# Tuning a minibinder against ribosomal protein bS20

Target, bacterial small ribosomal subunit protein bS20: MANTRSAMKRIKQNEKRRLRNRAARSTIRSALKTARTAAAEKSPQSKEVVLEAIRVLDRAVSRGIIHRNTAARKKSALARSVPR

Starting minibinder, 94 residues: SAAERLIRLLQRLQRALKGQKDPKARKLHRLALESVRIIRGAKTPRETAREVGQIAPHITPGLIIVAYRLYKAGEPRLYQRVYRIKKEVSAIIN

Predicted complex (target, then binder):
């Protein structure tokens, strides 16, 4: 009985983690799209939105949500999208 | 505490987004409400700190999306309210 309860707790914790990571990746993709849109529109806000999106990517790497190589490519693309 | 600061920021976000019809604002409003419940449901200070550390960076992408959508919609006061919340949440993350 203790082993069954521990296994059920572990299954629920794993499901919660999977759902959280999926939601995080989806929302991160949308934030990156927002930053790309701001850059494409040459919004006065574009540099700040891009910087914040880069920080979101860095944090996602440190939390294991996105691989560092994927984040590096996306950060490079974002950095190129705004004036130096 | 960081937990109390984050709860107050999430409640400010709930109030700022109440009545907004924009789908991204509605989603962020629901996330803020659920996040308060998660933090308050933590049983120990260690569990509380873990939830705060997970929630703060988790809501930042939605804050970016909604702030920019409010800016484009010509809602300067609401944009500034959400923008300040975003900055303070970022400060919790370090």
């Amino acid at each position: 009985m203790a082993n069954t309860r521990s296994a059920m707790k572990r299954i629920k914790q794993n499901e919660k983690r999977r759902l959280r990571n999926r939601a995080a990746r989806s929302t991160i993709r949308s934030a990156l799209k927002t930053a790309r849109t701001a850059a494409a529109e040459k919004s006065p806000q574009s540099k700040e939105v891009v910087l914040e999106a880069i920080r979101v990517l860095d944090r996602a790497v440190s939390r294991g949500i996105i691989h560092r190589n994927t984040a590096a490519r996306k950060k490079s693309a974002l950095a190129r999208s705004v004036p130096r | 505490s960081a937990a109390e600061r984050l709860i107050r920021l999430l409640q400010r976000l709930q109030r700022a987004l109440k009545g907004q019809k924009d789908p991204k604002a509605r989603k962020l409003h629901r996330l803020a409400l659920e996040s308060v419940r998660i933090i308050r449901g933590a049983k120990t200070p260690r569990e509380t700190a873990r939830e705060v550390g997970q929630i703060a960076p988790h809501i930042t992408p939605g804050l970016i999306i909604v702030a920019y959508r409010l800016y484009k919609a010509g809602e300067p006061r609401l944009y500034q309210r959400v923008y300040r919340i975003k900055k303070e949440v970022s400060a919790i993350i370090n």

The site is largely helical. Binder helix 3 lies across an uncharged patch that includes target I28, A31 and V56, while helix 4 meets target Q45, E48, E52 and R59. Target R20, E41 and R63 add further charges around the patch.

All structures and effects on binding described here are computed, not measured. Each variant is compared with the parent sequence, meaning the best design so far. Substitutions always refer to the binder.

## I65->Y

I65->Y gives a large predicted loss. The helix 3 isoleucine rests against target S30 and A31, whereas the variant cannot be placed reliably on the target. A tyrosine ring may be too bulky so close to the target helix.

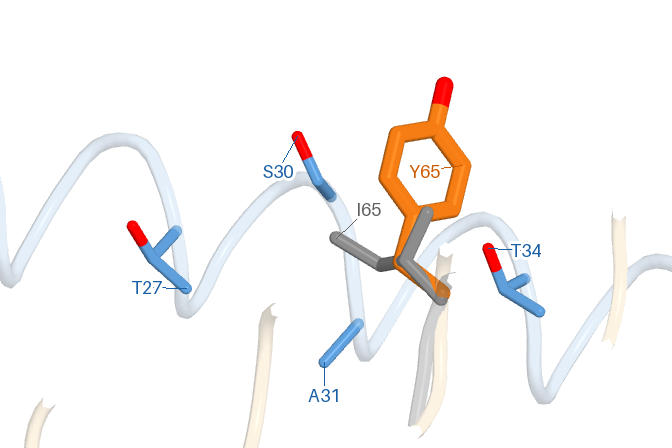
I65->Y beside target S30 and A31, with the old side chain gray, the new one orange and target residues blue. Each close-up shows one of several predicted models, with close polar atoms joined by dashes; only those that persist from model to model count as bonds in the text.

## H58->L and S90->W

Together, H58->L and S90->W are expected to hurt binding badly. Binder H58 in helix 3 only grazes target A24, as S90 in helix 4 does target R59. The variant has no dependable binding arrangement, and those faint contacts do not reveal which substitution is responsible.

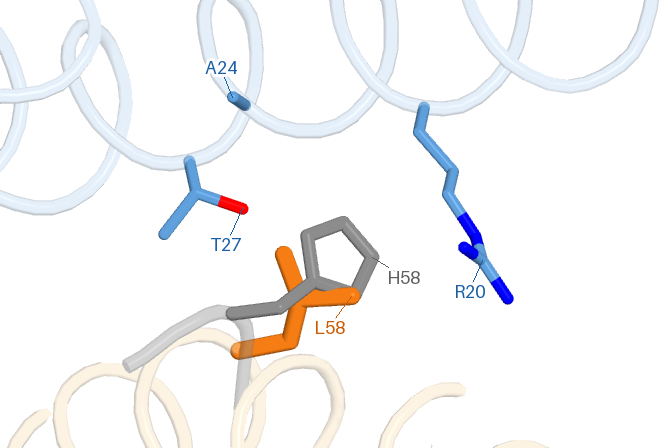
H58->L near target R20, A24 and T27.

## Y68->L and Y83->N

Combining Y68->L with Y83->N is predicted to impair binding severely. In helix 3, Y68 lies against target T34, A38, S43 and Q45 and hydrogen-bonds to E41 and S43. In helix 4, Y83 hydrogen-bonds to target E48. No convincing complex forms without these tyrosines, perhaps because the shorter replacements lack their broad rings and far-reaching hydroxyls.

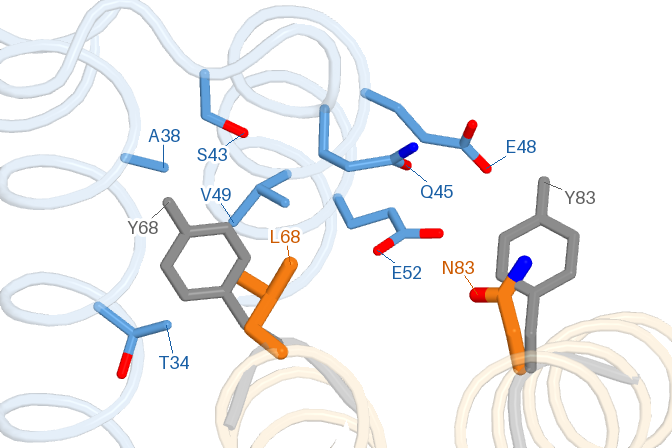
Y68->L and Y83->N overlaid on the parent's pose, near target T34, A38, S43 and E48.

## T60->F

T60->F brings a predicted gain. The helix 3 threonine hardly reaches target V56 and R59, while phenylalanine settles against target E52 and V56. The ring probably buries nonpolar surface on the valine and the glutamate's carbon stem. This variant becomes the parent sequence.

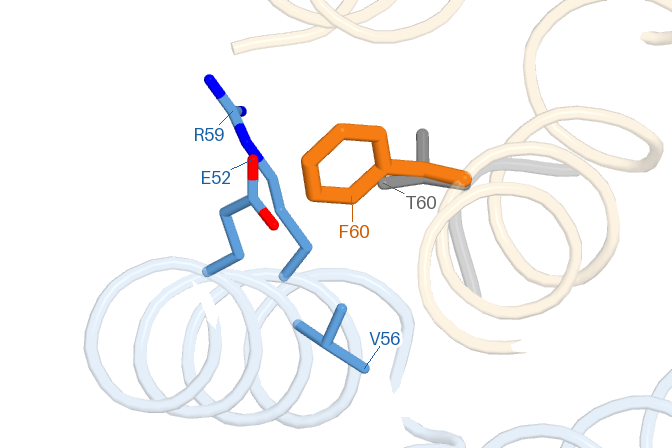
T60->F with target E52, V56 and R59.

## Y68->H

A large loss is predicted for Y68->H. The tyrosine's packing and its hydrogen bonds to target E41 and S43 give way to an uncertain placement of the whole binder. Histidine is also aromatic and polar, but seems too short to do both jobs.

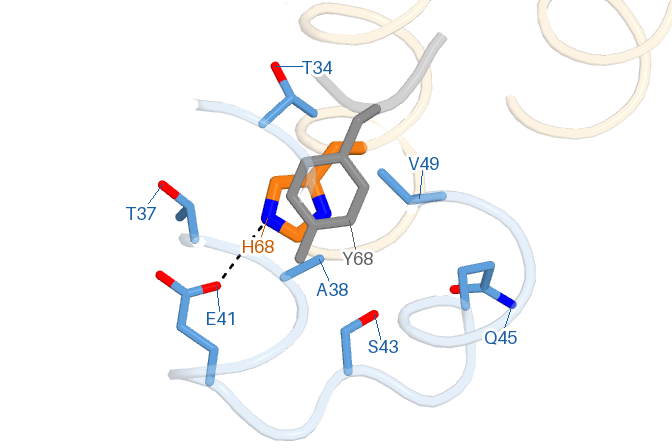
Y68->H among target T34, A38, E41 and S43.

## P61->W and N94->Q

The pair P61->W and N94->Q is expected to hurt greatly. In helix 3, P61 touches target T27 and V56. Tryptophan adds target S30, A31, E52 and A53, with a hydrogen bond to S30. At the binder's tail, Q94 loses the backbone hydrogen bond that N94 makes to target R59.

The binder also shifts. Despite new contacts elsewhere, its F60 leaves target V56 and its I65 leaves target S30 and A31. The bulky indole may act as a wedge, gaining contacts at the expense of the overall fit.

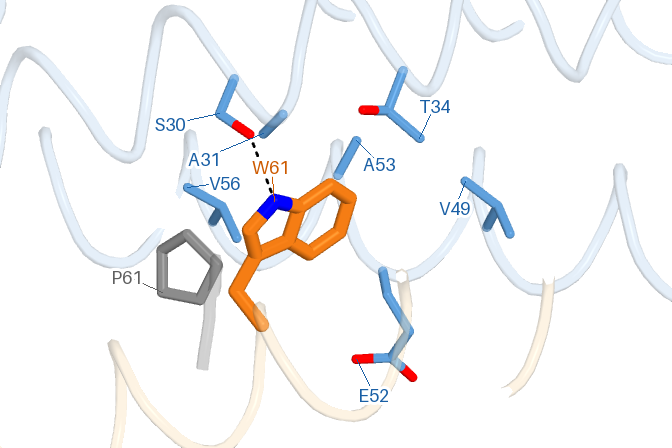
P61->W facing target S30, A31, E52, A53 and V56.

## G62->N

G62->N leaves predicted binding about the same. Either residue at this helix 3 position merely brushes target T27. Elsewhere, changes appear to balance: binder G53 gains a backbone hydrogen bond to target R63, for example, while binder K87 loses its salt bridge to target E48. The parent sequence stays.

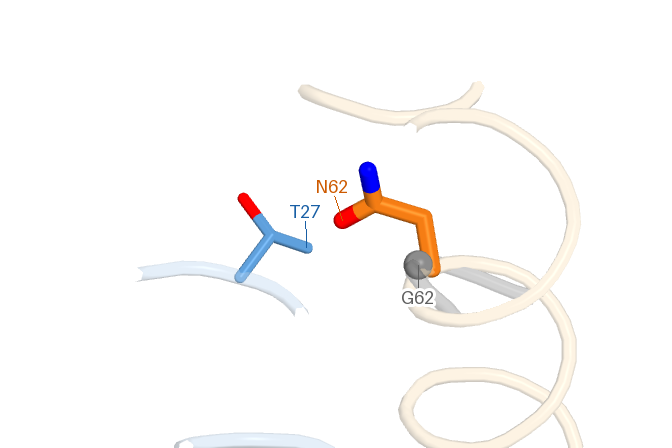
G62->N next to target T27.

## P61->F and Y68->H

With P61->F and Y68->H, the predicted loss is large. No trustworthy complex emerges to show what replaces the proline's contacts with target T27 and V56. Y68->H alone fares similarly, so this pair says little about phenylalanine.

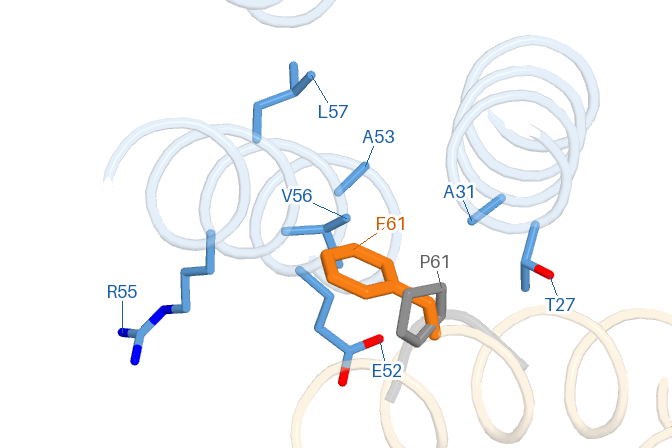
P61->F overlaid on the parent's pose, near target T27, A31 and V56.

## Q54->E

Q54->E is expected to make little difference. In helix 3, a hydrogen bond to target R20 becomes a salt bridge. The cost of drawing charges away from water may offset their attraction, and the substitution is not kept.

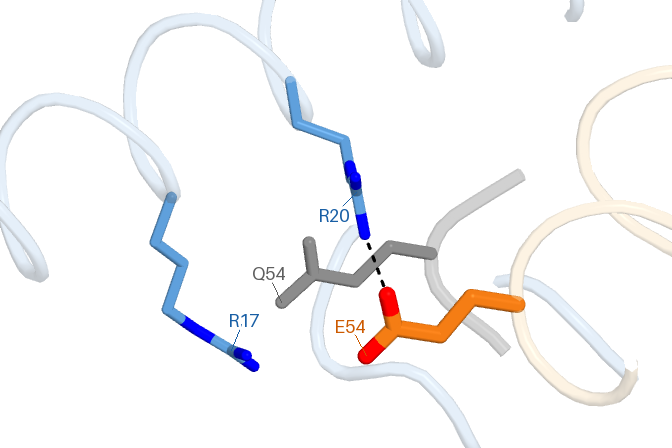
Q54->E with target R17 and R20.

## N94->E

No clear change is predicted for N94->E. The binder's last residue gives up its backbone hydrogen bond to target R59 and only skims that arginine. Chain ends are often mobile, which may limit the value of either contact.

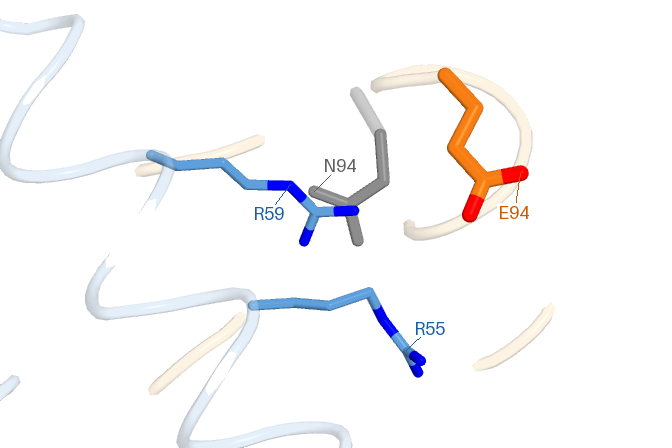
N94->E near target R55 and R59.

## I65->N

I65->N is predicted to be neutral. Packing against target S30 and A31 is exchanged for a hydrogen bond to target T34, while binder I64 picks up target A31. Set beside the tyrosine result, this suggests that size matters more than polarity here. The parent sequence keeps isoleucine.

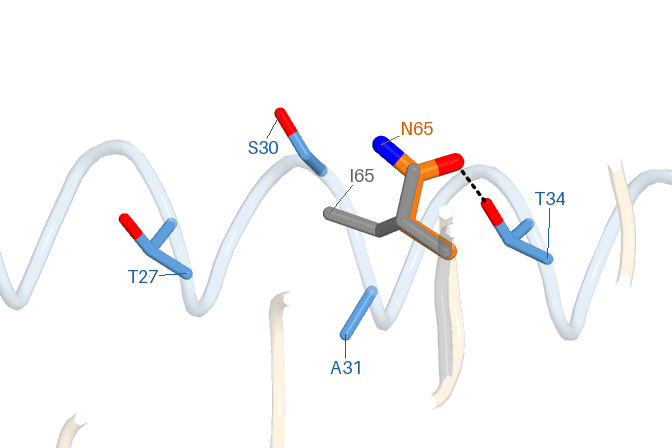
I65->N beside target S30, A31 and T34.

## P57->I and P61->F

P57->I together with P61->F is predicted to improve binding. Where P57 meets only target R63, isoleucine also reaches target V56, R59, A60 and I65. Where P61 touches target T27 and V56, phenylalanine nestles among target I28, A31, L32, A53, V56 and L57. Binder Q54 and H58 gain hydrogen bonds to target N21 and T27, respectively, though binder I64, Y68 and Y71 shed some packing.

The new side chains plausibly cover the hydrophobic patch more fully, and replacing prolines may also steady helix 3. Neither substitution can be credited alone. Both join T60->F in the parent sequence.

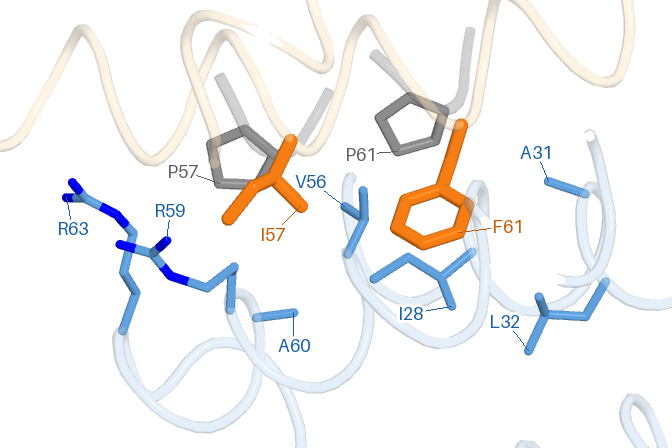
P57->I and P61->F with target I28, A31, L32, V56, A60 and R63.

## I93->D

Predicted binding holds steady with I93->D. The helix 4 isoleucine leans on target V56 and R59, while aspartate finds no lasting partner. A new backbone hydrogen bond from binder S90 to target R59 may compensate. The substitution is not carried forward.

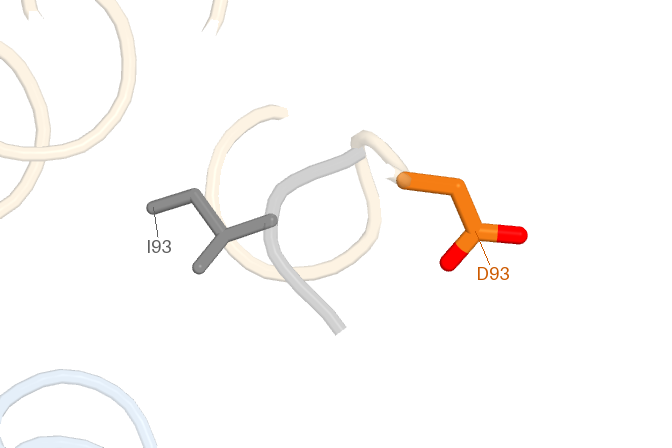
I93->D with the old binder overlaid on the new pose and no target residue close enough to draw.

## L6->M

L6->M has no appreciable predicted effect. Neither side chain engages the target from this helix 1 position. Binder N94 gains a hydrogen bond to target R59, but the parent sequence stands.

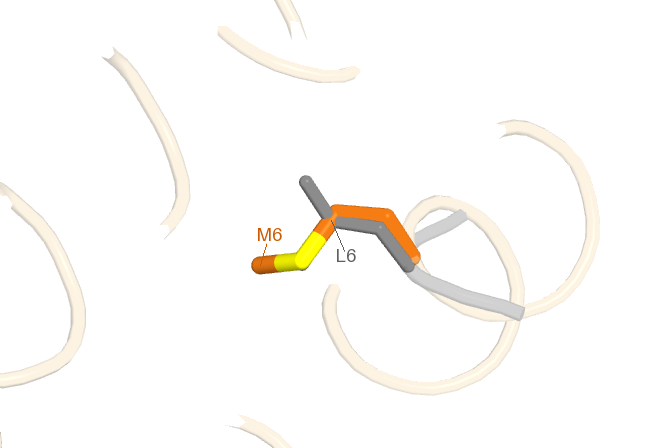
L6->M, with no target residue near enough to show.

## F60->W and Y79->W

F60->W plus Y79->W is expected neither to help nor to hurt. W60 covers target E52, A53 and V56 just as phenylalanine does. In helix 4, W79 packs against target P44 and Q45, replacing the tyrosine's hydrogen bonds to them. Larger rings appear tolerated, at least as a pair, but neither is retained.

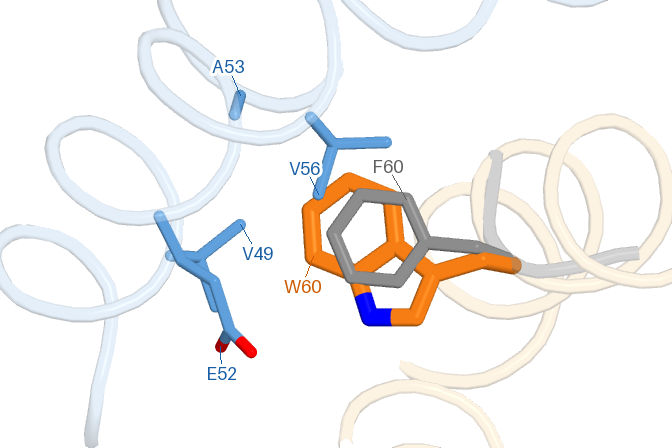
F60->W against target E52, A53 and V56.

## K72->H

With K72->H, predicted binding is essentially unchanged. The salt bridge from helix 3 to target E41 becomes a hydrogen bond, suggesting that a polar partner is enough. Lysine remains in the parent sequence.

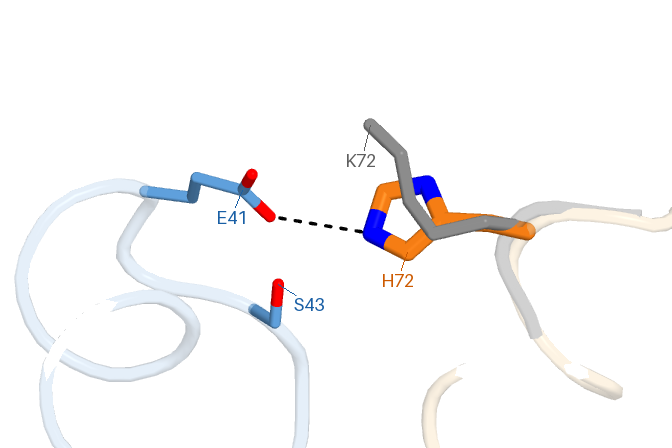
K72->H with target E41 and S43.

## F60->R and I93->L

Pairing F60->R with I93->L produces a large predicted loss. In the parent sequence, F60 covers target E52, A53 and V56, and binder I93 meets target V56 and R59. The variant has no reliable placement. Since position 93 tolerates even aspartate, arginine's charge on a partly nonpolar surface is the likelier cause, though no variant isolates it.

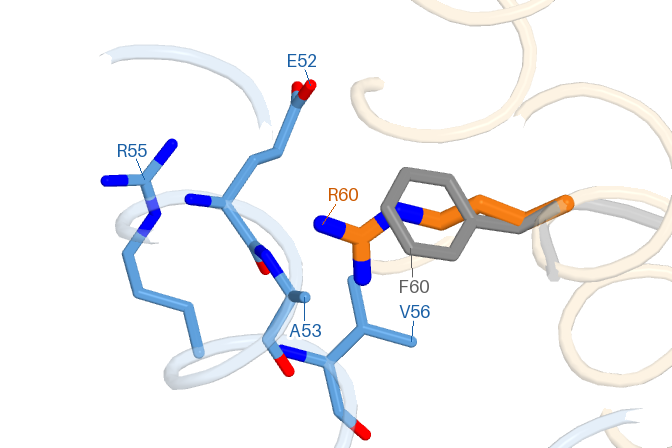
F60->R overlaid on the parent's pose, near target E52, A53, R55 and V56.

## The resulting design

Best sequence overall: SAAERLIRLLQRLQRALKGQKDPKARKLHRLALESVRIIRGAKTPRETAREVGQIAIHIFFGLIIVAYRLYKAGEPRLYQRVYRIKKEVSAIIN

It carries P57->I, T60->F and P61->F, with a large predicted gain over the start and a confidently modelled interface.

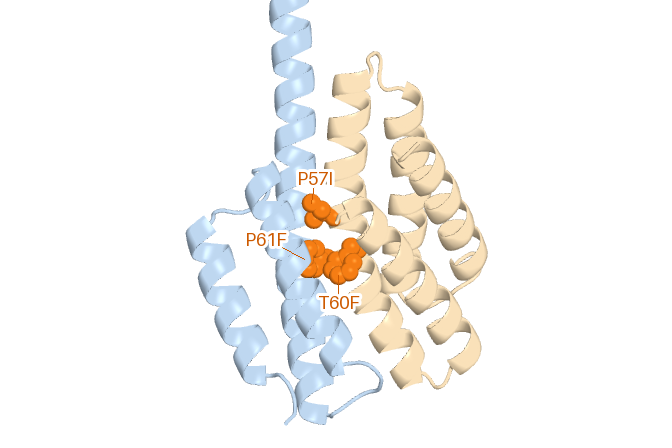
The final complex, with the target pale blue, the binder pale orange and side chains that differ from the start as orange spheres.

## What bS20 wants from a binder

The predictions favor a hydrophobic face on binder helix 3: isoleucine at 57 together with phenylalanine at 61, and an aromatic ring at 60, all converging around target V56. They also favor tyrosine at 68, which packs against target T34 and A38 while hydrogen-bonding to E41.

Around this core there is more freedom. Binder positions 54 and 72 accept charged or neutral polar partners for target R20 and E41, and 65 accepts a medium-sized side chain, polar or not. Single substitutions at 6, 62, 93 and 94 make little predicted difference.

The predictions argue against shortening binder Y68 or placing a bulky ring at 65. Less certainly, because the evidence comes from pairs, they disfavor arginine at 60, tryptophan at 61, and H58->L combined with S90->W.